# Designing a minibinder against Aliivibrio flavodoxin

The target is flavodoxin from Aliivibrio.

Target sequence: MINNEAFYKNKMDWLSSQVDVEFPTPESIKGRDVYLSQSLTEQLTFTPDAGLISDTVTVLQVTEHRLTIRWAMTVASQWENTYDDVLEFLTQVDVSDEYQLFVALDGMKPVAACISQIIDGTMYVSDVVVNGDSINENGFISAVMEQQSSLSGSKFTSCVKL

Starting binder sequence: DIGELPPRGFLIILEAANSRSLLELYRRLRSLELNEEEKREIASIFDGLLEAAERGDEEEMRRLADEYLEFVERASR

Modelled complex:
């Protein structure tokens, strides 16, 4: 059985491994250390209410490196003083079959991001960042749940948010 | 040792190339000690990639990615 602590630990192990490479940059190593210093946050069962997504916003699964960069910029924005290091770390992340990353774009501007995974029929989301007024958290997570439902062939009406 | 490049310069090359293999080359480039001529050459390649990306010129981006690969191979010797 996979629980919230297993999701969190497995995510952190996976992300940490993305800089276990030949010639890692010093900035990516520091960014990893900063990112990994986070504590497990309180888990919540998230059932989205009415959400906001402007017509100019597109929610995309991260499937190519250009989207990885925009996803990374959004997630890294949580760190003001170490932004550049965390950004360099997160841009090392490769596309995975096990983890689905999502970014919301308003034109060219990233306005939301998260990490998502489906484990034994349960959808998990973490690292949820929403920037600006064109989308809110309910709107973003609802769109991610809809895309995950389409991808998996299962209907998700709630998820575990960390 | 490409400390002359803007902090966002490497992100520009990674985005323009849209290729994870060029990320590996970037890491090798960062491990090298470049002379001043080499620093100017790689900066020119990065500037070209940025310009091609701004206009959506996929053919020029591929050409410059090849130049980038050749540069790293030469500088690695």
């Amino acid at each position: 059985m996979i629980n919230n602590e297993a999701f969190y630990k497995n995510k952190m192990d996976w992300l940490s491994s993305q800089v276990d490479v030949e010639f890692p940059t010093p900035e990516s190593i520091k960014g990893r250390d900063v990112y990994l210093s986070q504590s497990l946050t309180e888990q919540l069962t998230f059932t989205p209410d009415a959400g906001l997504i402007s017509d100019t916003v597109t929610v995309l699964q991260v499937t190519e490196h250009r989207l990885t960069i925009r996803w990374a910029m959004t997630v890294a924005s949580q760190w003001e003083n170490t932004y550049d290091d965390v950004l360099e770390f997160l841009t090392q992340v490769d596309v995975s079959d096990e983890y689905q990353l999502f970014v919301a774009l308003d034109g060219m501007k990233p306005v939301a991001a998260c990490i998502s995974q489906i484990i034994d029929g349960t959808m998990y989301v973490s690292d949820v960042v929403v920037n600006g007024d064109s989308i809110n958290e309910n709107g973003f997570i609802s769109a991610v749940m809809e895309q995950q439902s389409s991808l998996s062939g299962s209907k998700f009406t709630s998820c575990v948010k960390l | 040792d490409i400390g002359e490049l803007p902090p966002r310069g490497f992100l520009i090359i990674l985005e323009a190339a849209n290729s994870r293999s060029l990320l590996e080359l970037y890491r090798r480039l960062r491990s090298l000690e470049l002379n001043e001529e080499e620093k100017r050459e790689i900066a020119s390649i990065f500037d070209g990639l940025l310009e091609a990306a701004e206009r959506g010129d996929e053919e020029e981006m591929r050409r410059l990615a090849d130049e980038y690969l050749e540069f790293v191979e030469r500088a690695s010797r």

All structures and outcomes here are computed, not measured, and real binding may differ.

## 1. L11R

L11R on the binder leaves predicted binding about level with the starting design, which remains the reference, the best design so far. Binder L11, in helix 1, rests against target L87, whereas arginine finds no steady partner. Binder E15 also loses its packing against target R66, and binder N18 its hydrogen bonds to target E64 and the R66 backbone. The contacts do not explain why these losses cost so little.

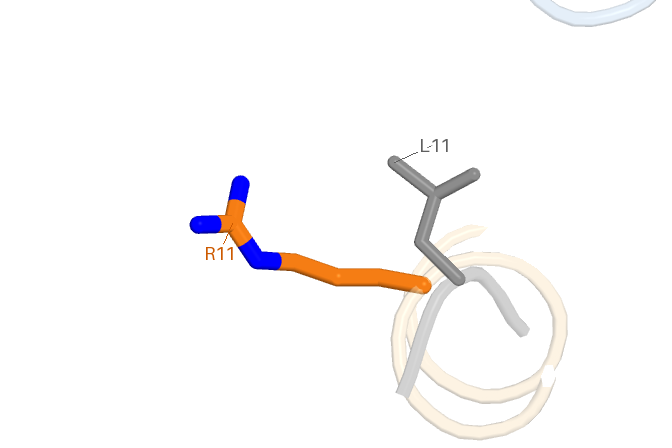
L11R, with the old binder laid onto the new pose, the old side chain gray and the new one orange; target residues, blue in close-ups, are too distant to appear. These views use one predicted model apiece and draw its polar contacts as dashes; the discussion ignores those that don't recur across predictions.

## 2. E15D/E38Q

Variant E15D/E38Q brings a gain in predicted affinity and becomes the reference. Binder D15 keeps the glutamate's packing and backbone hydrogen bond with target R66 and its salt bridge to target R70, and adds a salt bridge to R66. Binder position 38, in helix 3, has no steady target contact before or after. Elsewhere, binder R27 loses a hydrogen bond to the target E22 backbone, and binder R30 its salt bridge to target E88. The added charge pairing may help, but neither edit is tested alone.

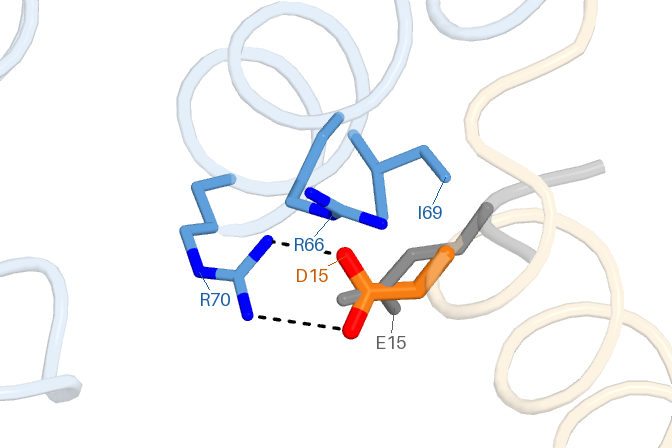
E15D with target R66, I69 and R70.

## 3. L14F/S19Y

Relative to the reference, L14F/S19Y makes the modelled interaction weaker, and the edits are dropped. Binder L14 only grazes target H65 and I69, while F14 makes backbone hydrogen bonds to target H65 and R66. In the following binder loop, S19 brushes target H65, whereas Y19 lies against it and hydrogen-bonds to the target T91 backbone.

The binder shifts, however, and its D15 loses its hold on target R66. The larger rings may be gaining their contacts at the expense of more useful ones.

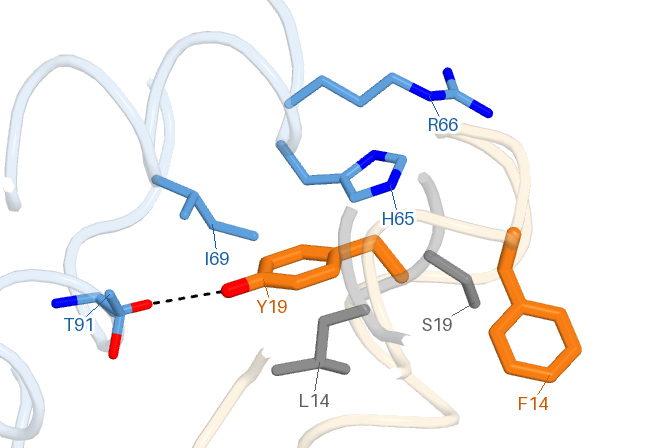
S19Y and L14F with target H65, R66, I69 and T91.

## 4. L11F/R27W/R28K

With L11F/R27W/R28K, predicted affinity is greatly diminished, and the reference stands. In the reference, binder L11 lightly touches target I69, L87 and T91. In helix 2, binder R27 lies against target V21 and F23 and hydrogen-bonds to target Q92, while binder R28 also leans on F23. The variant cannot be placed reliably, so its contacts are unknown. A rigid tryptophan may be a poor substitute for arginine's flexible stem and polar tip, though the other edits could contribute.

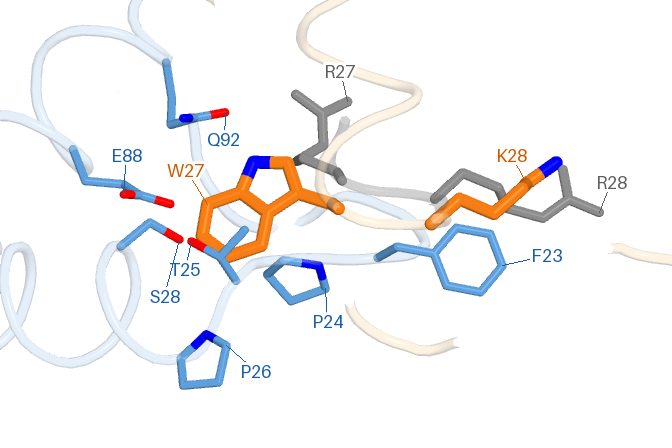
R27W and R28K, laid onto the earlier design's pose, with target residues including F23, T25 and Q92.

## 5. P7F

The binder is changed by P7F, and a large enhancement of predicted binding follows. Binder P7, in helix 1, has no steady target contact, but F7 settles against target E88 and T91. Further packing appears between binder R8 and target Y83, binder R20 and target H65, and binder L23 and target T91, although R20 loses a hydrogen bond to the target V93 backbone.

This single edit earns the credit and is carried forward. The ring probably covers the nonpolar parts of the glutamate and threonine, and removing proline may also let the helix sit differently.

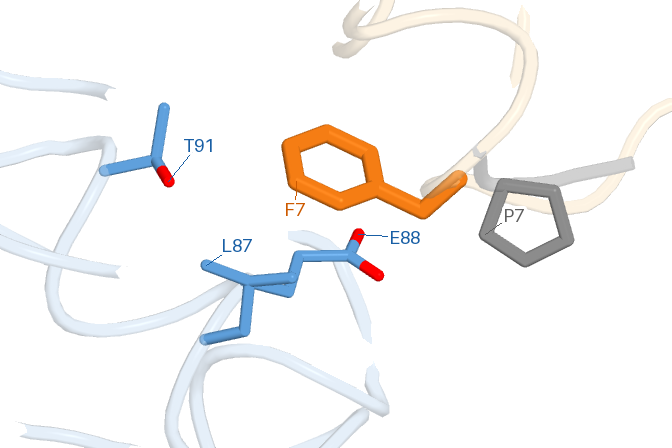
P7F with target L87, E88 and T91.

## 6. I2P/L5I/D15E

The effect of I2P/L5I/D15E is about neutral for predicted binding, so the reference is unchanged. Binder loop positions 2 and 5 make no lasting target contact in either form. Binder E15 keeps the salt bridge to target R70 and packs against target R66, while the backbone hydrogen bonds from binder positions 15 and 16 to R66 disappear. Either acid seems to suit this basic patch.

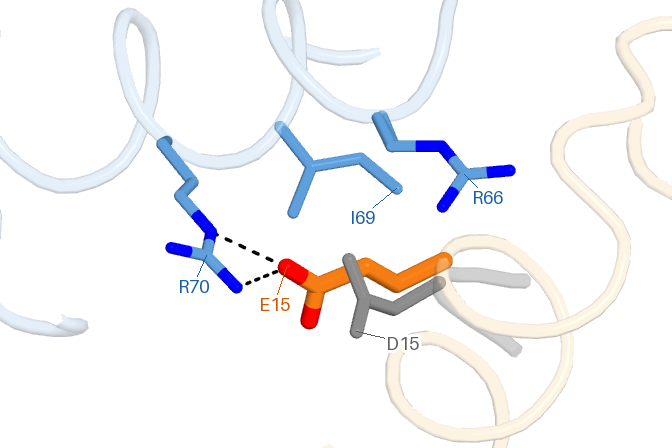
D15E with target R66, I69 and R70.

## 7. F7N/R28M/S31W

F7N/R28M/S31W on the binder sends predicted binding far below the reference and is discarded. The edits replace binder F7, which covers target E88 and T91, and binder R28 and S31, which both touch target F23. No dependable bound arrangement emerges. A small, polar asparagine probably cannot replace the ring, and tryptophan may crowd a site where serine fits, but these effects cannot be separated.

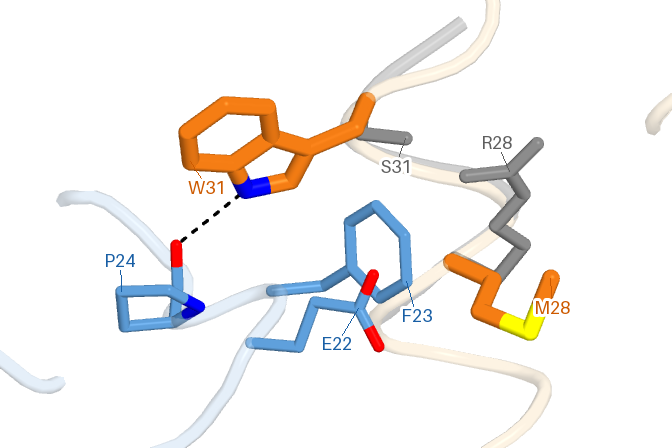
S31W and R28M with target E22, F23 and P24.

## 8. I2P

Variant I2P gives roughly the same predicted affinity as the reference and is not kept. Neither isoleucine nor proline at this binder loop position engages the target steadily. Proline restricts the backbone, but this close to the chain's end the restriction appears harmless.

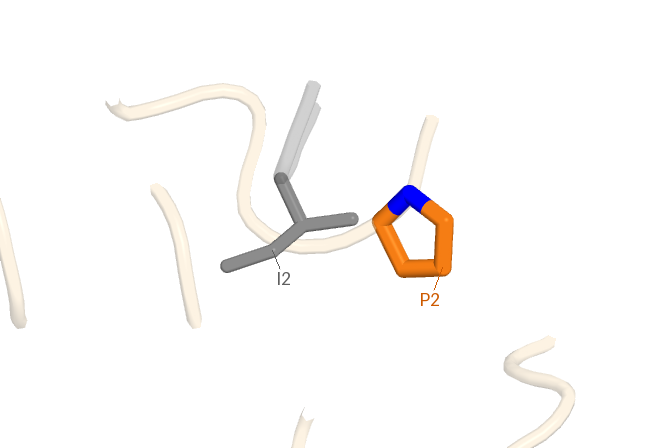
I2P, with no target residue near enough to be drawn.

## 9. L11G/R20E/R30L

Relative to the reference, L11G/R20E/R30L makes the computed interaction much weaker, and it is set aside. In the reference, binder L11 meets target I69 and L87. Binder R20 lies against target H65 and D94, forms a salt bridge with D94 and hydrogen-bonds to the target Q92 backbone. Binder R30 rests on target T25 and pairs with target E27 and E88.

The variant's placement is uncertain, and each edit is a plausible cause. Glycine removes a hydrophobic side chain and tends to loosen helices, glutamate would face an acid, and leucine cannot form salt bridges.

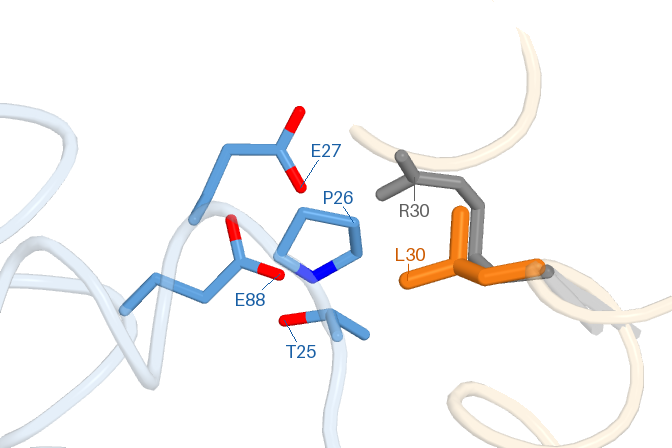
R30L, laid onto the earlier design's pose, with target T25, P26, E27 and E88.

## 10. R20V/R27M

With R20V/R27M, expected affinity falls sharply, and the reference stays. The model finds no convincing way to dock this variant. Valine cannot reproduce the polar bonds of binder R20 to target Q92 and D94. Methionine might mimic the stem of binder R27 against target V21 and F23, but cannot donate its hydrogen bond to Q92. Losing these polar groups together may unseat helix 2.

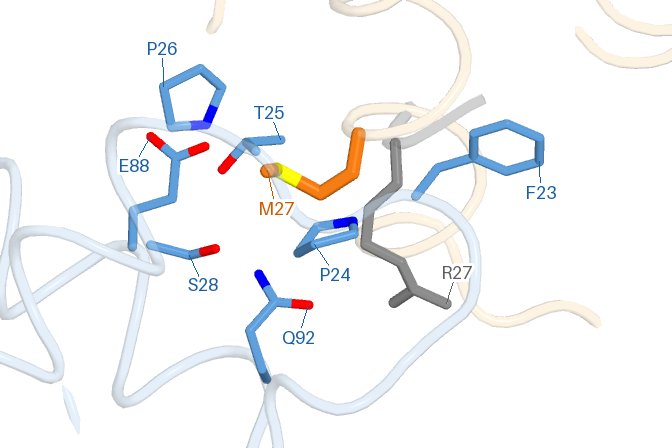
R27M, laid onto the earlier design's pose, with target residues including F23, T25 and Q92.

## 11. F7A/N18R

The binder is changed by F7A/N18R, and predicted binding is severely impaired, so neither edit is kept. Binder A7 only skims target E88, where F7 covers both E88 and T91. Binder N18 hydrogen-bonds to target E64 and the R66 backbone. R18 still touches target R66, but loses those bonds and brings like charges together.

Binder A16, R20 and L23 also lose contacts, while binder Y26 and R27 gain hydrogen bonds to target E88 and the E22 backbone, respectively. Lost ring packing and charge repulsion could both contribute.

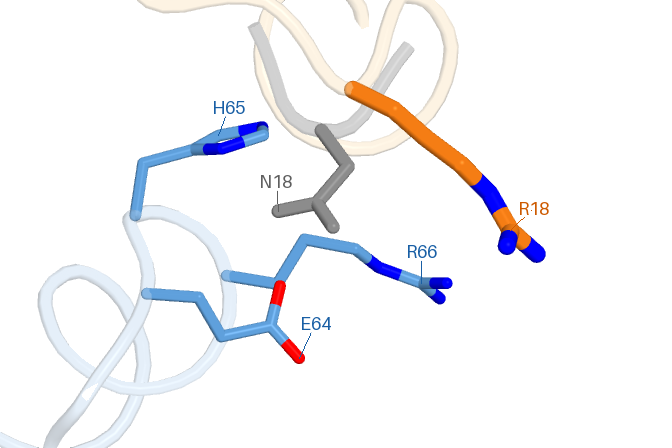
N18R with target E64, H65 and R66.

## 12. F7Y/S31D

The effect of F7Y/S31D is strongly unfavorable for predicted binding, and the reference holds. No trustworthy complex is available to show new contacts. Tyrosine adds a hydroxyl that may fit poorly where binder F7 meets target E88 and T91. Aspartate puts a charge where binder S31 touches the nonpolar ring of target F23. Either could be responsible, so tyrosine alone is not ruled out.

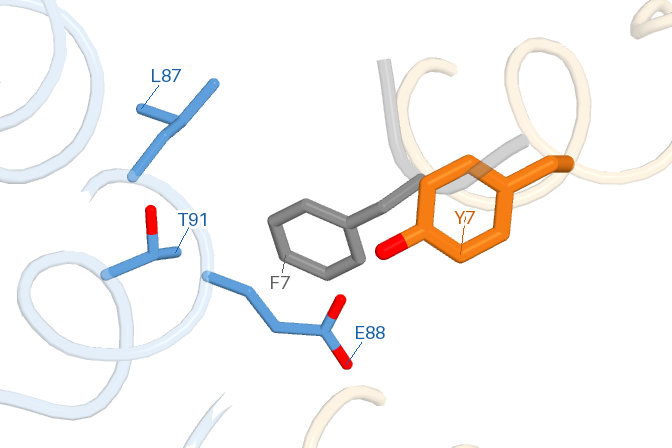
F7Y, laid onto the earlier design's pose, with target L87, E88 and T91.

## 13. N18D/R20Y/R28K

N18D/R20Y/R28K on the binder leaves predicted binding essentially flat and is not adopted. Binder D18 gives up the asparagine's hydrogen bonds and merely brushes target H65 and R66. Binder Y20 loses the salt bridge to target D94, but stays against target H65 and hydrogen-bonds to the target T91 backbone. Binder K28 still leans on target F23.

Binder R30 loses its pairing with target E88, while new backbone hydrogen bonds link binder L14 to target H65 and binder A17 to target H65 and R66. Gains and losses seem to balance.

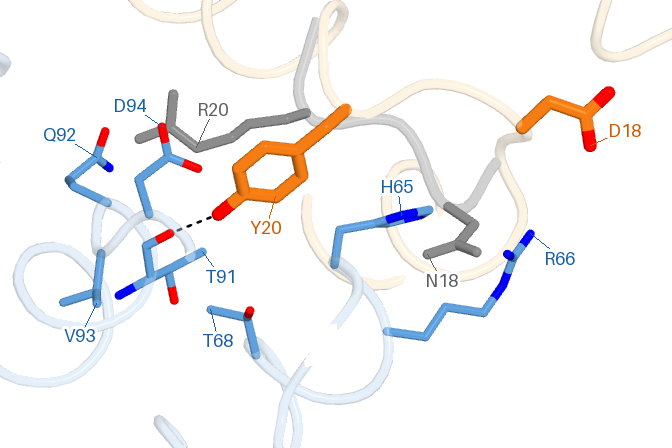
R20Y and N18D with target residues including H65, R66, T91 and D94.

## 14. R20K

Variant R20K comes out about even in predicted affinity, and the reference keeps its arginine. Binder K20 preserves the contact with target H65, the hydrogen bond to the target Q92 backbone and the salt bridge to target D94, with some packing moving from D94 to Q92. Binder R27 gains a hydrogen bond to the target E22 backbone. Lysine, also long and positive, apparently does the same job.

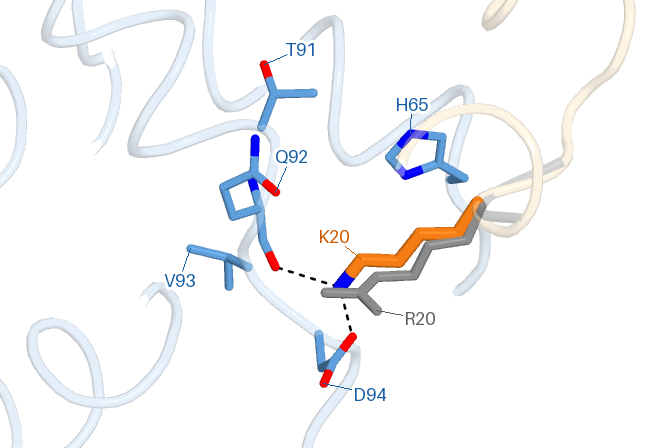
R20K with target H65, T91, Q92, V93 and D94.

## 15. G9R/D15E/L69R

Relative to the reference, G9R/D15E/L69R makes the predicted interaction stronger, and all three edits are carried forward. Binder positions 9, in helix 1, and 69, in helix 4, have no steady target contact before or after. Binder E15 behaves as in variant 6: it retains the salt bridge to target R70 and packs against target R66, as binder positions 15 and 16 lose their backbone hydrogen bonds to R66.

Since that variant shows no gain, the contacts do not explain this one. The arginines might act through the binder's fold or overall charge.

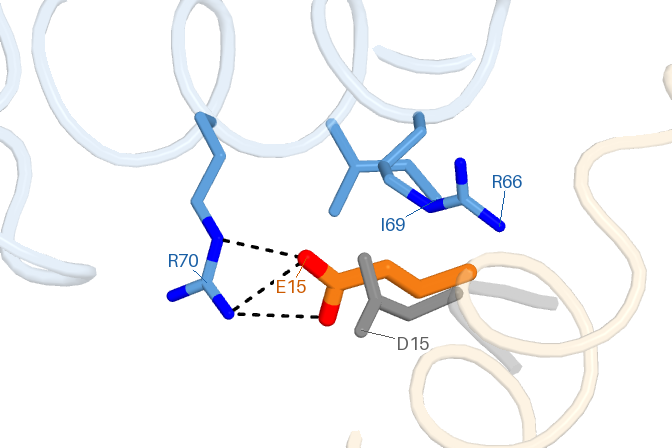
D15E with target R66, I69 and R70.

## 16. E15R

With E15R, computed affinity is diminished, and the glutamate stays. Binder E15 lies against target R66 and pairs with target R70. R15 instead touches target I69 and places its positive charge near R70, while binder R27 gains a hydrogen bond to the target E22 backbone. As a lone edit, this is good evidence that an acid suits position 15 better than a base, probably because the reversal turns attraction into repulsion.

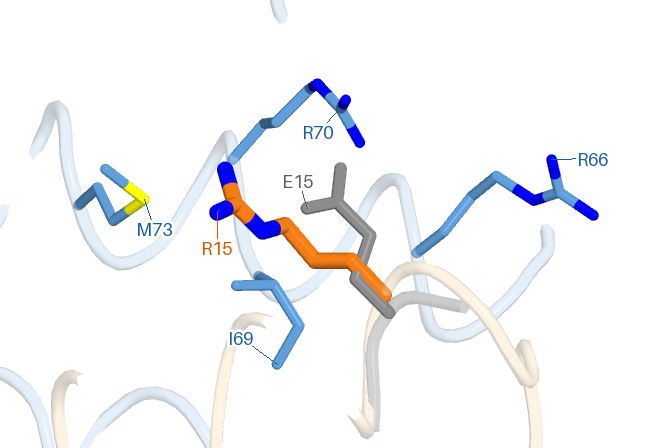
E15R with target R66, I69, R70 and M73.

## 17. F7H/L14E/R20Y

The binder is changed by F7H/L14E/R20Y, and a large impairment of predicted binding follows. The variant has no reliable placement and is dropped. Histidine is more polar than binder F7, which covers target E88 and T91, and glutamate puts a charge where binder L14 nestles against target H65 and I69. R20Y removes the salt bridge to target D94, but is tolerated in variant 13. Suspicion therefore leans toward the other two edits, without isolating either.

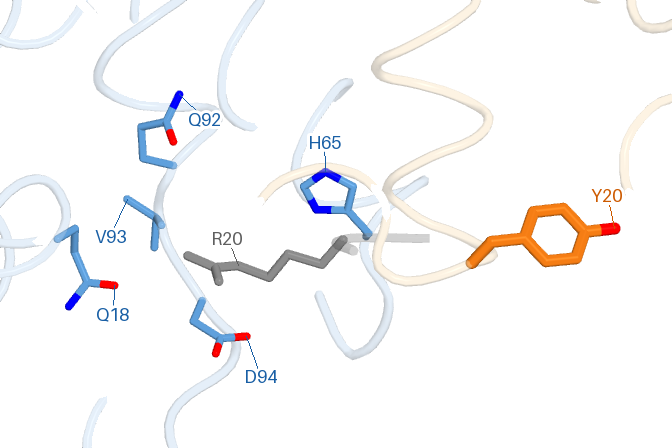
R20Y, laid onto the earlier design's pose, with target Q18, H65, Q92, V93 and D94.

## The resulting design and what the target favors

The best design overall is variant 15, which differs from the start by P7F/G9R/E38Q/L69R, with position 15 back at glutamate. It is predicted to bind far better than the start, and its interface is modelled with confidence.

Final binder sequence: DIGELPFRRFLIILEAANSRSLLELYRRLRSLELNEEQKREIASIFDGLLEAAERGDEEEMRRLADEYREFVERASR

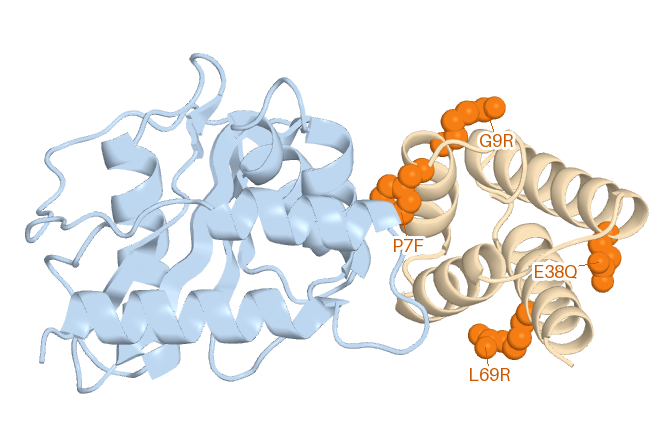
The whole final complex, with the target pale blue, the binder pale orange and side chains that differ from the start as orange spheres.

On binder helix 1, the predictions favor phenylalanine at position 7, against target E88 and T91, and an acid at position 15, beside target R66 and R70. Single edits support both choices. Binder L11 and L14 add nonpolar contact across target H65, I69 and L87, although arginine is tolerated at position 11 in the starting design. Binder R8 reaches target Y83 and D84, and in the loop, binder N18 offers a small polar group to target E64 and the nearby backbone.

On binder helix 2, arginine or lysine suits position 20, facing target D94, and tyrosine is tolerated in one combination. The favored design keeps binder L23 against target T91 and Q92, binder R27 against target V21, F23 and Q92, and binder R30 paired with target E27. Target F23 is also met by a long side chain at binder position 28 and a small one at 31.

The predictions argue against a positive charge at binder position 15, and possibly 18. With less certainty, because the edits come in groups, they also disfavor replacing binder F7, stripping the basic residues from helix 2, and putting bulky or acidic side chains at binder positions 14 and 31.